The target was a DUF5615 domain-containing protein.

Target sequence: MNLDFLIDECLHRRLVDLAAARGHLAEHVVRLGLAGTPDGLIAGAAVGRGAVLVTNNRRDFRRIYARLPRHPGLAVIVPNGPLALQARLFEGLMIHLEDHAPADCLVEIDAAGAVTLEPWSAARSD

Starting minibinder sequence: SIDKVLEILISEKNPKKGFAALALYFATLIEDGESKEEAEEVAKKILELAKKSNNEEVRKYGKKLYELFKEGDADALYDFYNELLKQ

A model of the two together, with the target as the first chain:
Amino acid sequence: MNLDFLIDECLHRRLVDLAAARGHLAEHVVRLGLAGTPDGLIAGAAVGRGAVLVTNNRRDFRRIYARLPRHPGLAVIVPNGPLALQARLFEGLMIHLEDHAPADCLVEIDAAGAVTLEPWSAARSD
Amino acid sequence: SIDKVLEILISEKNPKKGFAALALYFATLIEDGESKEEAEEVAKKILELAKKSNNEEVRKYGKKLYELFKEGDADALYDFYNELLKQ
Repeated sequence: MNLDFLIDECLHRRLVDLAAARGHLAEHVVRLGLAGTPDGLIAGAAVGRGAVLVTNNRRDFRRIYARLPRHPGLAVIVPNGPLALQARLFEGLMIHLEDHAPADCLVEIDAAGAVTLEPWSAARSD
Repeated sequence: SIDKVLEILISEKNPKKGFAALALYFATLIEDGESKEEAEEVAKKILELAKKSNNEEVRKYGKKLYELFKEGDADALYDFYNELLKQ
């Protein structure tokens, strides 16, 4: 399936090229003028574009996405690392999402390349 | 540079996307209990930028966003977000 990604500023801009190489659409938040903006604006932009938000910052975005009735998906590359690691993990993430729709899911890939995809249930953390 | 981001969002070819992002921003601010005084300054900037637009939809969305923010009802802001993105 063809996917659309919005890549957060904590991740390298070259990941856009990797998505394009697999036939997907992607943009980096810096190119959209969203660098340094509040996370709610970044999430809103991702949703408005129909894009899976790809980030290293699980905590802040997880809270925002838990409040959304529907969304294209939140994808987290868990480990910090250089471009080579980001590229390898993003490739594994995309391969998984090509066969498993990310909409309404929290998706994570760890340092070993293991992908989890969990449907988002309504948070009852009040 | 929040001012530049606000100008870009309000001036987008499809203002529904820009105002949906802004509605989500305010809804999450209100739910998190963050300072209304700082958020009001941002909301006033959005309203003033929207008033300058030649696009009637931008002016309408800017007014509605500000009204919903002033009511302080995060659920209403989430509803506006959903309306803007509805197919």

All structures and binding effects here were computed, and only experiments could confirm them.

## Mutant 1: K17R

The binder's Lys17, in helix 2, rested against the target's Gly48. K17R was likely a wash, so the starting design remained the incumbent, the best design so far. Arg17 met the same glycine, suggesting that either long, positively charged side chain could cover it.

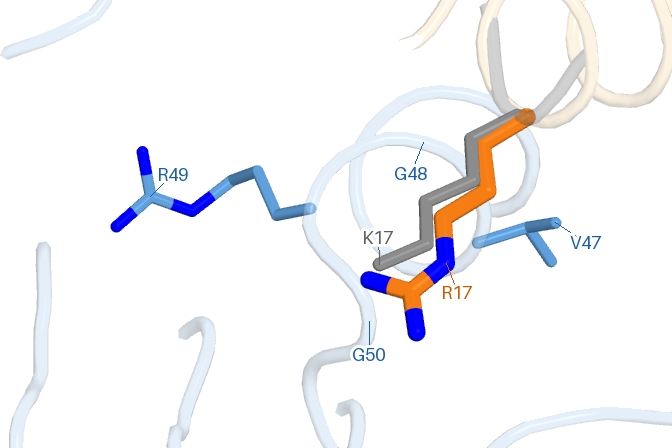
K17R near target Gly48 and Gly50, with the old binder laid onto the new pose (old side chain gray, new one orange, target residues blue). In every panel, a dashed line is a polar contact in that particular model; the discussion ignores those that don't recur across predictions.

## Mutant 2: V5T

Val5, in the binder's helix 1, touched target Leu34. Following V5T, the binder was predicted to bind about as strongly as before, and the swap was not kept. Thr5 contacted target Leu34 and Thr37 and hydrogen-bonded to the backbone of target Gly33, while binder Tyr81 lost touch with target Val47. Threonine is shaped like valine, and its new hydrogen bond may only have repaid the cost of taking a hydroxyl out of water.

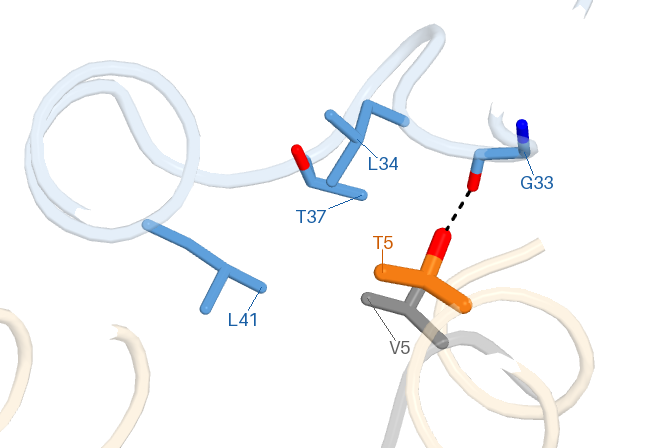
V5T with target Gly33, Leu34 and Thr37.

## Mutant 3: Y25F+A39T

Binder Tyr25, in helix 2, lay against target Pro38 and Leu41, while Ala39, in binder helix 3, had no lasting target contact. Y25F+A39T likely made the binder neither tighter nor looser than the incumbent, which stayed. Phe25 kept both contacts and added target Gly40, and Thr39 remained off the interface. The ring apparently could cover this patch without its hydroxyl.

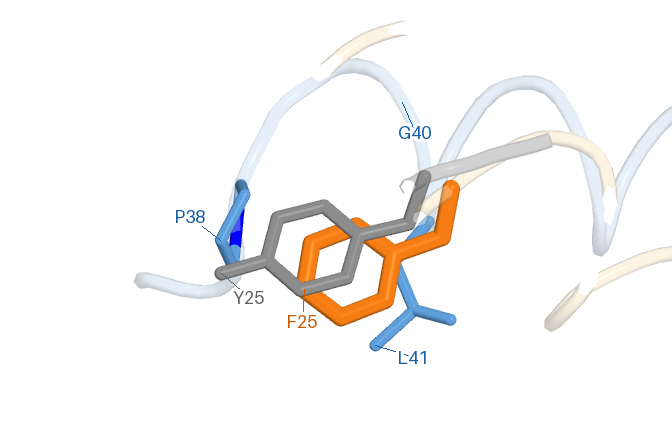
Y25F with target Pro38, Gly40 and Leu41.

## Mutant 4: N82M

Asn82, in the binder's helix 5, leaned on Pro69 in a target loop. The N82M swap decreased predicted affinity and was dropped. The mutant could not be placed reliably on the target, so no contacts explained the loss. A short polar residue may suit this spot better than a long, greasy one.

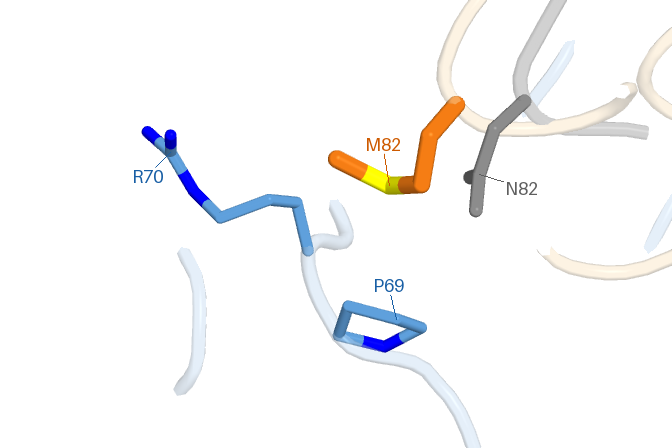
N82M beside target Pro69 and Arg70.

## Mutant 5: L24Y+E31D

In binder helix 2, Leu24 nestled among target Ala43, Ile64 and Leu68, and Glu31 lay along target Arg67, forming a salt bridge with it. L24Y+E31D was likely a major setback and was discarded. No dependable binding arrangement emerged. Tyrosine may have been too bulky for the hydrophobic patch, or aspartate too short to reach the arginine, but neither swap was tested alone.

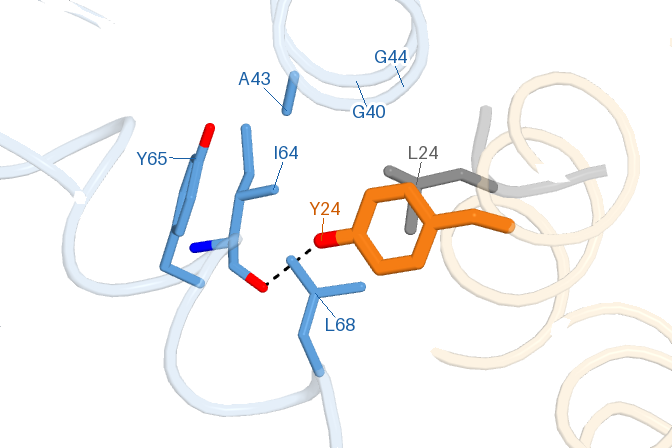
L24Y among target Ala43, Ile64 and Leu68.

## Mutant 6: D32N

The binder's Asp32, in helix 2, formed a salt bridge with target Arg63. After D32N, modelled binding was about as strong as before, and the incumbent stood. Asn32, similar in size but uncharged, had no persistent target contact, which suggested that the bridge had been worth little. Charge pairs exposed to water often contribute less than they appear to.

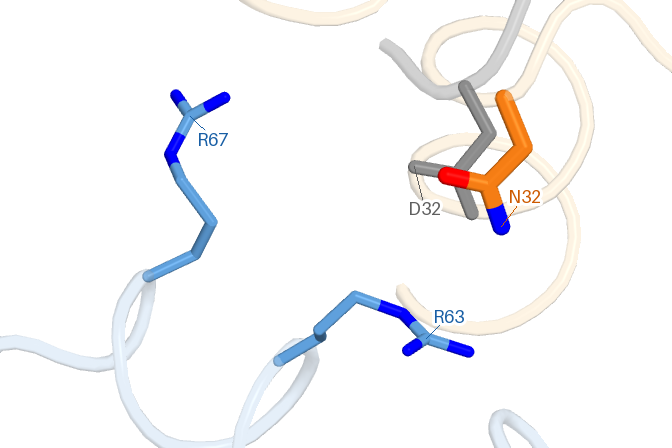
D32N with target Arg63 and Arg67.

## Mutant 7: E31F+D32E

The neighboring binder acids Glu31 and Asp32 paired with target Arg67 and Arg63, respectively. E31F+D32E likely made a looser binder than the incumbent and was set aside. Its position on the target was uncertain. Since position 32 had just tolerated losing its charge, removing the acid at 31 was the more plausible cause, although a longer side chain at 32 could also have mattered.

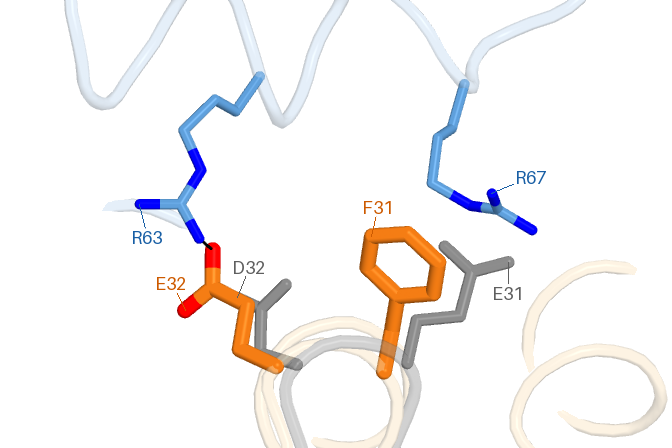
E31F+D32E with target Arg63 and Arg67.

## Mutant 8: A21L+E31D

Ala21, in binder helix 2, sat against Gly44 in a target helix, and binder Glu31 paired with target Arg67. The A21L+E31D change lowered computed affinity and was not retained. The modelled complex was too uncertain to supply contacts. Glycine lets another helix come very close, so leucine may have wedged the two apart, though the shortened acid was again a suspect.

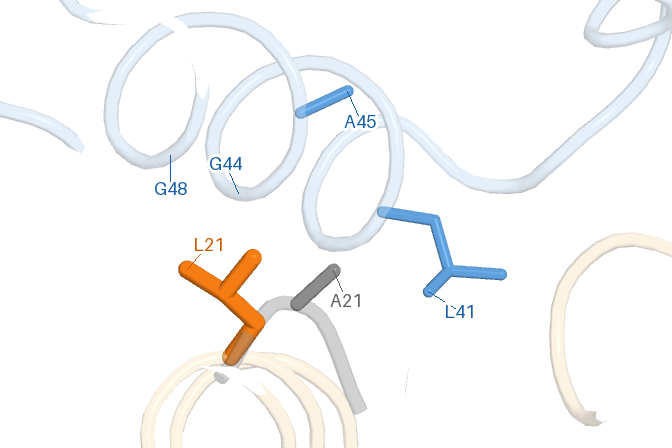
A21L near target Leu41, Gly44 and Ala45.

## Mutant 9: Y25F+Y78Q+L85Y

Binder Tyr25 covered target Pro38 and Leu41. In binder helix 5, Tyr78 lay against target Arg67, and Leu85 grazed target Val47. Y25F+Y78Q+L85Y was likely a severe setback, leaving the incumbent in place. No trustworthy pose was found. Y25F had been tolerated earlier, so suspicion fell on losing the ring at 78, adding bulk at 85, or both.

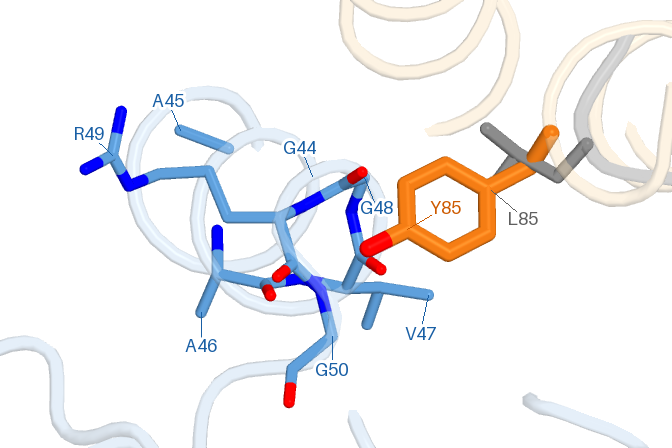
L85Y near target Val47 and Gly48, with the mutant laid onto the earlier design's pose.

## Mutant 10: K17A+A21K+E31A

Along binder helix 2, Lys17, Ala21 and Glu31 met target Gly48, Gly44 and Arg67, respectively. Following K17A+A21K+E31A, the binder was expected to bind far more weakly, and the swaps were dropped. With no settled pose, the cause stayed open. Lysine may have forced bulk and charge into the tight space at 21, while the alanines removed side chains that had reached the target.

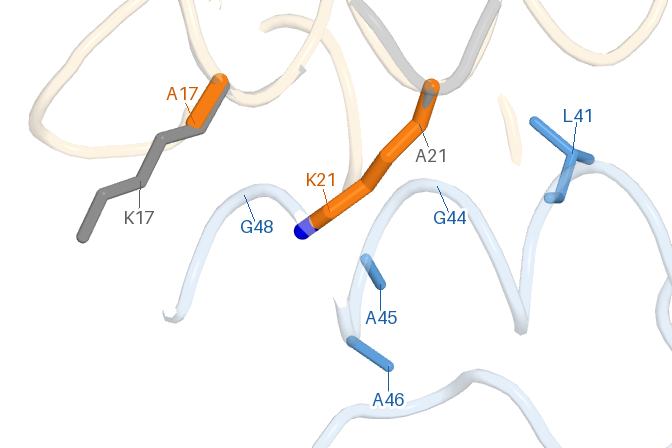
K17A+A21K near target Gly44 and Gly48, with the mutant laid onto the earlier design's pose.

## Mutant 11: A21S+E31A+D32Q

Binder Ala21 faced target Gly44, while the binder's Glu31 and Asp32 bridged to target Arg67 and Arg63. A21S+E31A+D32Q likely made the binder much looser than the incumbent and was rejected. Its contacts could not be assigned with confidence. Removing both acids may have left the arginines without partners, and even serine's small hydroxyl may have fitted poorly between the helices.

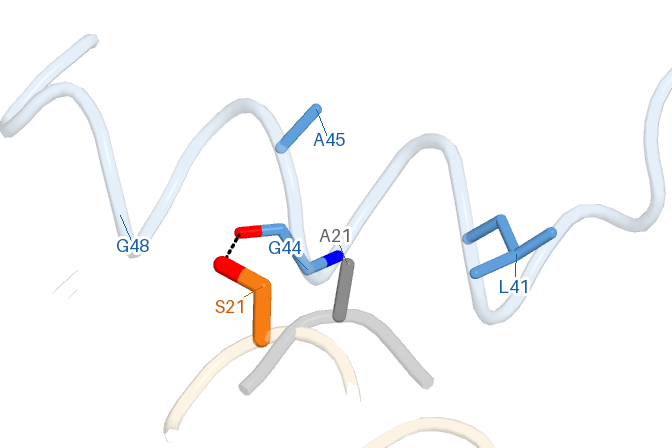
A21S near target Leu41, Gly44 and Ala45.

## Mutant 12: Y25F

Binder Tyr25, resting on target Pro38 and Leu41, was now swapped alone. Y25F increased predicted affinity, and this mutant became the incumbent. Phe25 touched the same two residues, while binder Tyr81 lost its contact with target Val47, so the contacts offered no clear explanation. A purely hydrocarbon ring may suit this nonpolar patch better. However, Y25F+A39T had been a wash, so either A39T offset the benefit or the benefit was fragile.

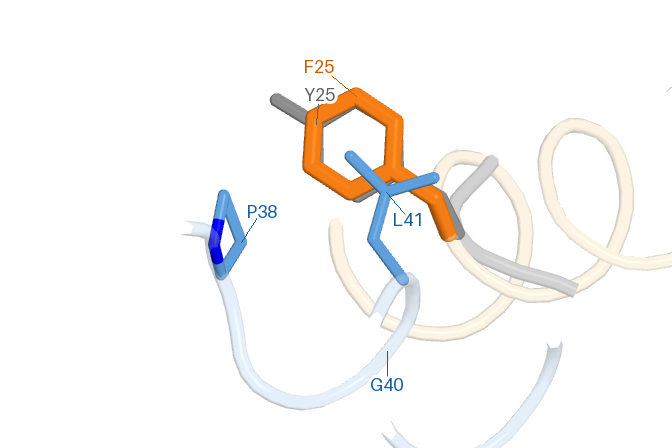
Y25F alone, with target Pro38, Gly40 and Leu41.

## Mutant 13: I8N+L29S+D32N

Ile8, in binder helix 1, brushed target Leu32. In binder helix 2, Leu29 had no regular target partner, and Asp32 paired with target Arg63. I8N+L29S+D32N was likely an improvement, and all three swaps joined Y25F in the incumbent.

Neither Asn8 nor Ser29 held a target contact, Asn32 only skimmed target Arg63, and binder Val5 gained a contact with target Gly33. These small changes did not readily explain the gain. D32N alone had been neutral in the starting design, hinting that the other swaps or the combination mattered.

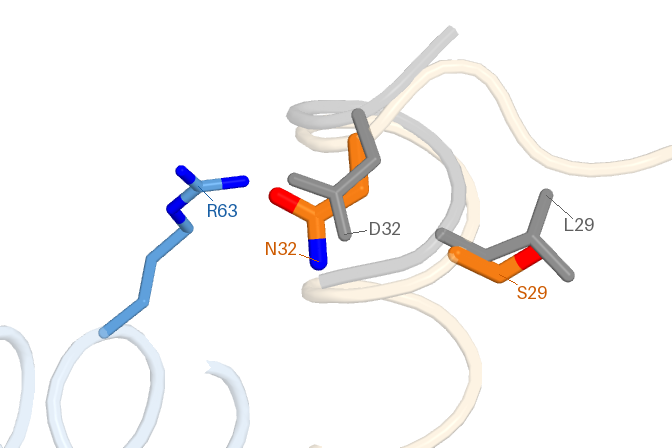
L29S+D32N with target Arg63.

## Mutant 14: A21G+Y78F

Binder Ala21 pressed against target Gly44, and binder Tyr78 against target Arg67. Following A21G+Y78F, the binder was predicted to bind far more strongly, and both swaps were carried forward.

Gly21 lightly touched target Gly44, Val47 and Gly48, while Phe78 reached target Leu68 as well as Arg67. Binder Ser1 gained a backbone-to-backbone hydrogen bond with target Leu32, and binder Leu9 and Phe25 picked up target Gly48 and Gly40, respectively. Binder Val5 left target Gly33, and binder Glu31 no longer lay along target Arg67, though their salt bridge survived.

Such scattered changes suggested that the binder had settled differently. Removing the methyl at 21 may have let the helices fit more closely, despite glycine's usual cost to helix stability, and phenylalanine may have suited the nonpolar target Leu68. Neither swap could be credited separately.

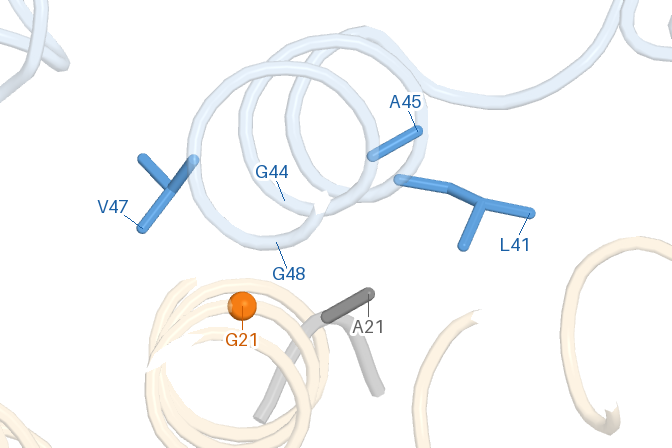
A21G with target Gly44, Val47 and Gly48.

## Mutant 15: Y81F+L85I

In the incumbent's helix 5, Tyr81 now touched target Val47, Leu68 and Pro69 and hydrogen-bonded to the backbone of target Arg70. Binder Leu85 also rested on that arginine. Y81F+L85I likely made a far looser binder than the incumbent and was discarded.

Phe81 kept target Val47 and Leu68 but lost Pro69 and the hydrogen bond, while Ile85 still met target Arg70. Binder Ser1 lost its bond to target Leu32, and binder Glu34 gained a salt bridge with target Arg63. The missing hydroxyl was a plausible cause because, unlike those at 25 and 78, it had a hydrogen-bond partner on the target. Isoleucine, which favors helices less than leucine does, may have contributed too.

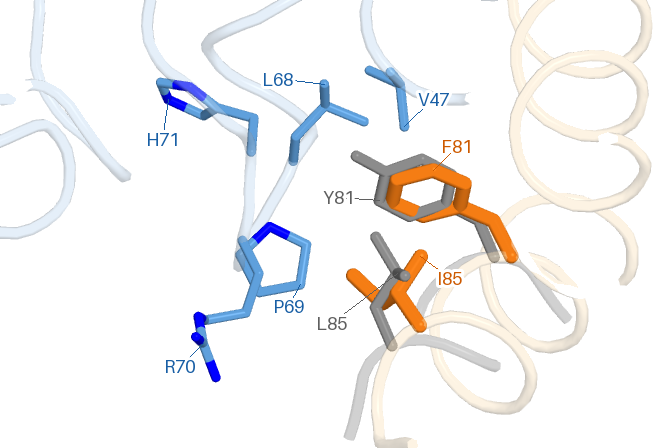
Y81F+L85I with target Val47, Leu68, Pro69 and Arg70.

## Mutant 16: V5T+K17R

Binder Val5 now touched target Leu32 and Leu34, and binder Lys17 still lay over target Gly48. The V5T+K17R change raised computed affinity, giving a new incumbent.

Thr5 hydrogen-bonded to the backbone of target Leu32 and stayed against Leu34, while Arg17 spanned target Gly48 and Gly50. Binder Ile2 gained a contact with target Leu34, and binder Ser1 gave up its bond to target Leu32. Each swap had been neutral in the starting design, where Thr5 bonded to target Gly33 and Arg17 did not reach target Gly50. The intervening swaps may have positioned them better, or the two may have helped only together.

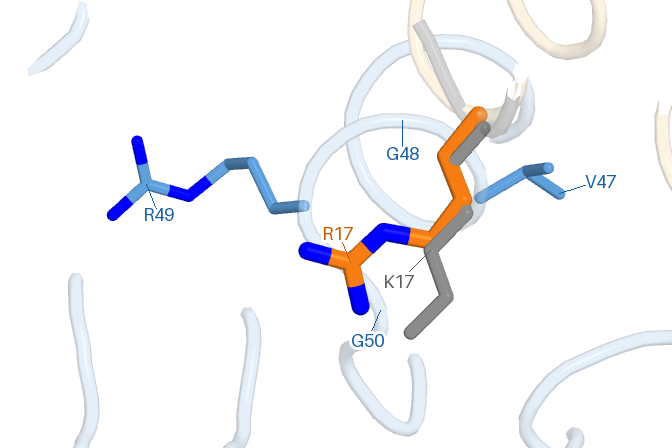
K17R beside target Gly48, Arg49 and Gly50.

## Mutant 17: F78L

The binder's Phe78 lay across target Arg67 and Leu68. F78L was likely a wash, and the incumbent kept its phenylalanine. Leu78 made only glancing contact with target Leu68, but binder Asn82 gained a hydrogen bond to target Arg70, which may have compensated for the reduced packing.

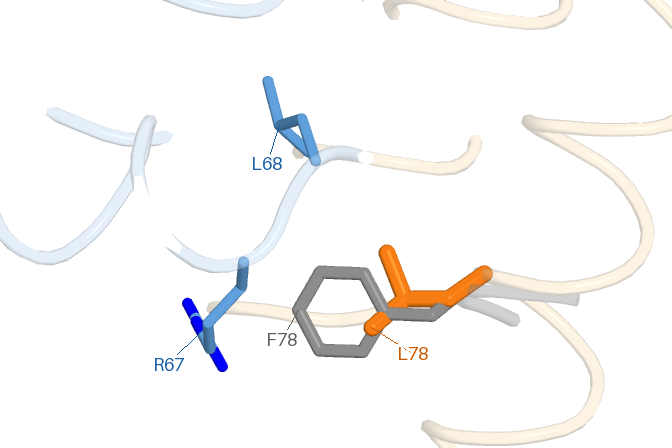
F78L with target Arg67 and Leu68.

## The final design and what the target wants

The best design was mutant 16, which carried V5T+I8N+K17R+A21G+Y25F+L29S+D32N+Y78F. It was predicted to bind far better than the starting design, with a confidently modelled interface.

Final sequence: SIDKTLENLISEKNPKRGFAGLALFFATSIENGESKEEAEEVAKKILELAKKSNNEEVRKYGKKLYELFKEGDADALFDFYNELLKQ

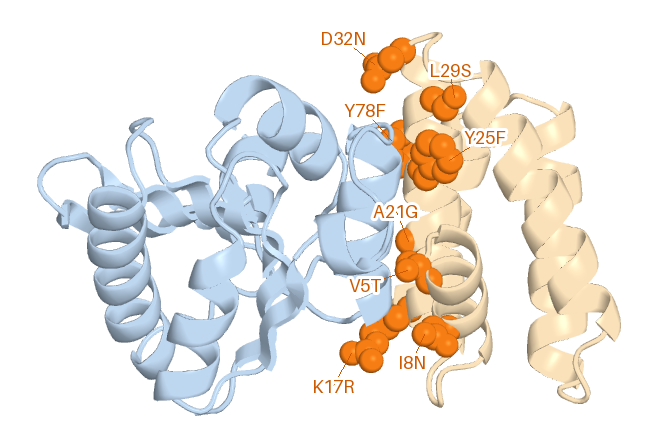
The whole final complex, with the target pale blue, the binder pale orange and the side chains that differ from the start as orange spheres.

The predictions favored a close, mostly nonpolar fit along binder helix 2. Leu24 and Thr28 shared target Ile64, with Leu24 also reaching target Ala43 and Leu68, and Phe25 covered target Pro38, Gly40 and Leu41. The best designs had glycine at binder position 21, opposite target Gly44. Binder Glu31 kept its salt bridge to target Arg67, joined by binder Asp75, whereas the acid at binder position 32 was dispensable.

On either side, the favored design combined packing with hydrogen bonds to the target's backbone, from binder Thr5 to target Leu32 and from binder Tyr81 to target Arg70. Binder Arg17 covered target Gly48 and Gly50, though it and Thr5 showed a benefit only as a pair in the refined design. The predictions also favored a hydrophobic residue at binder position 78, either phenylalanine or leucine, and asparagine over methionine at 82.

They disfavored binders that enlarged position 21, put tyrosine at 24, replaced Glu31, put glutamine at 78, removed the hydroxyl at 81 or replaced Leu85. Each of those warnings came from combined swaps, and every enlargement at 21 coincided with a change at 31, so the blame on any single position remained an inference.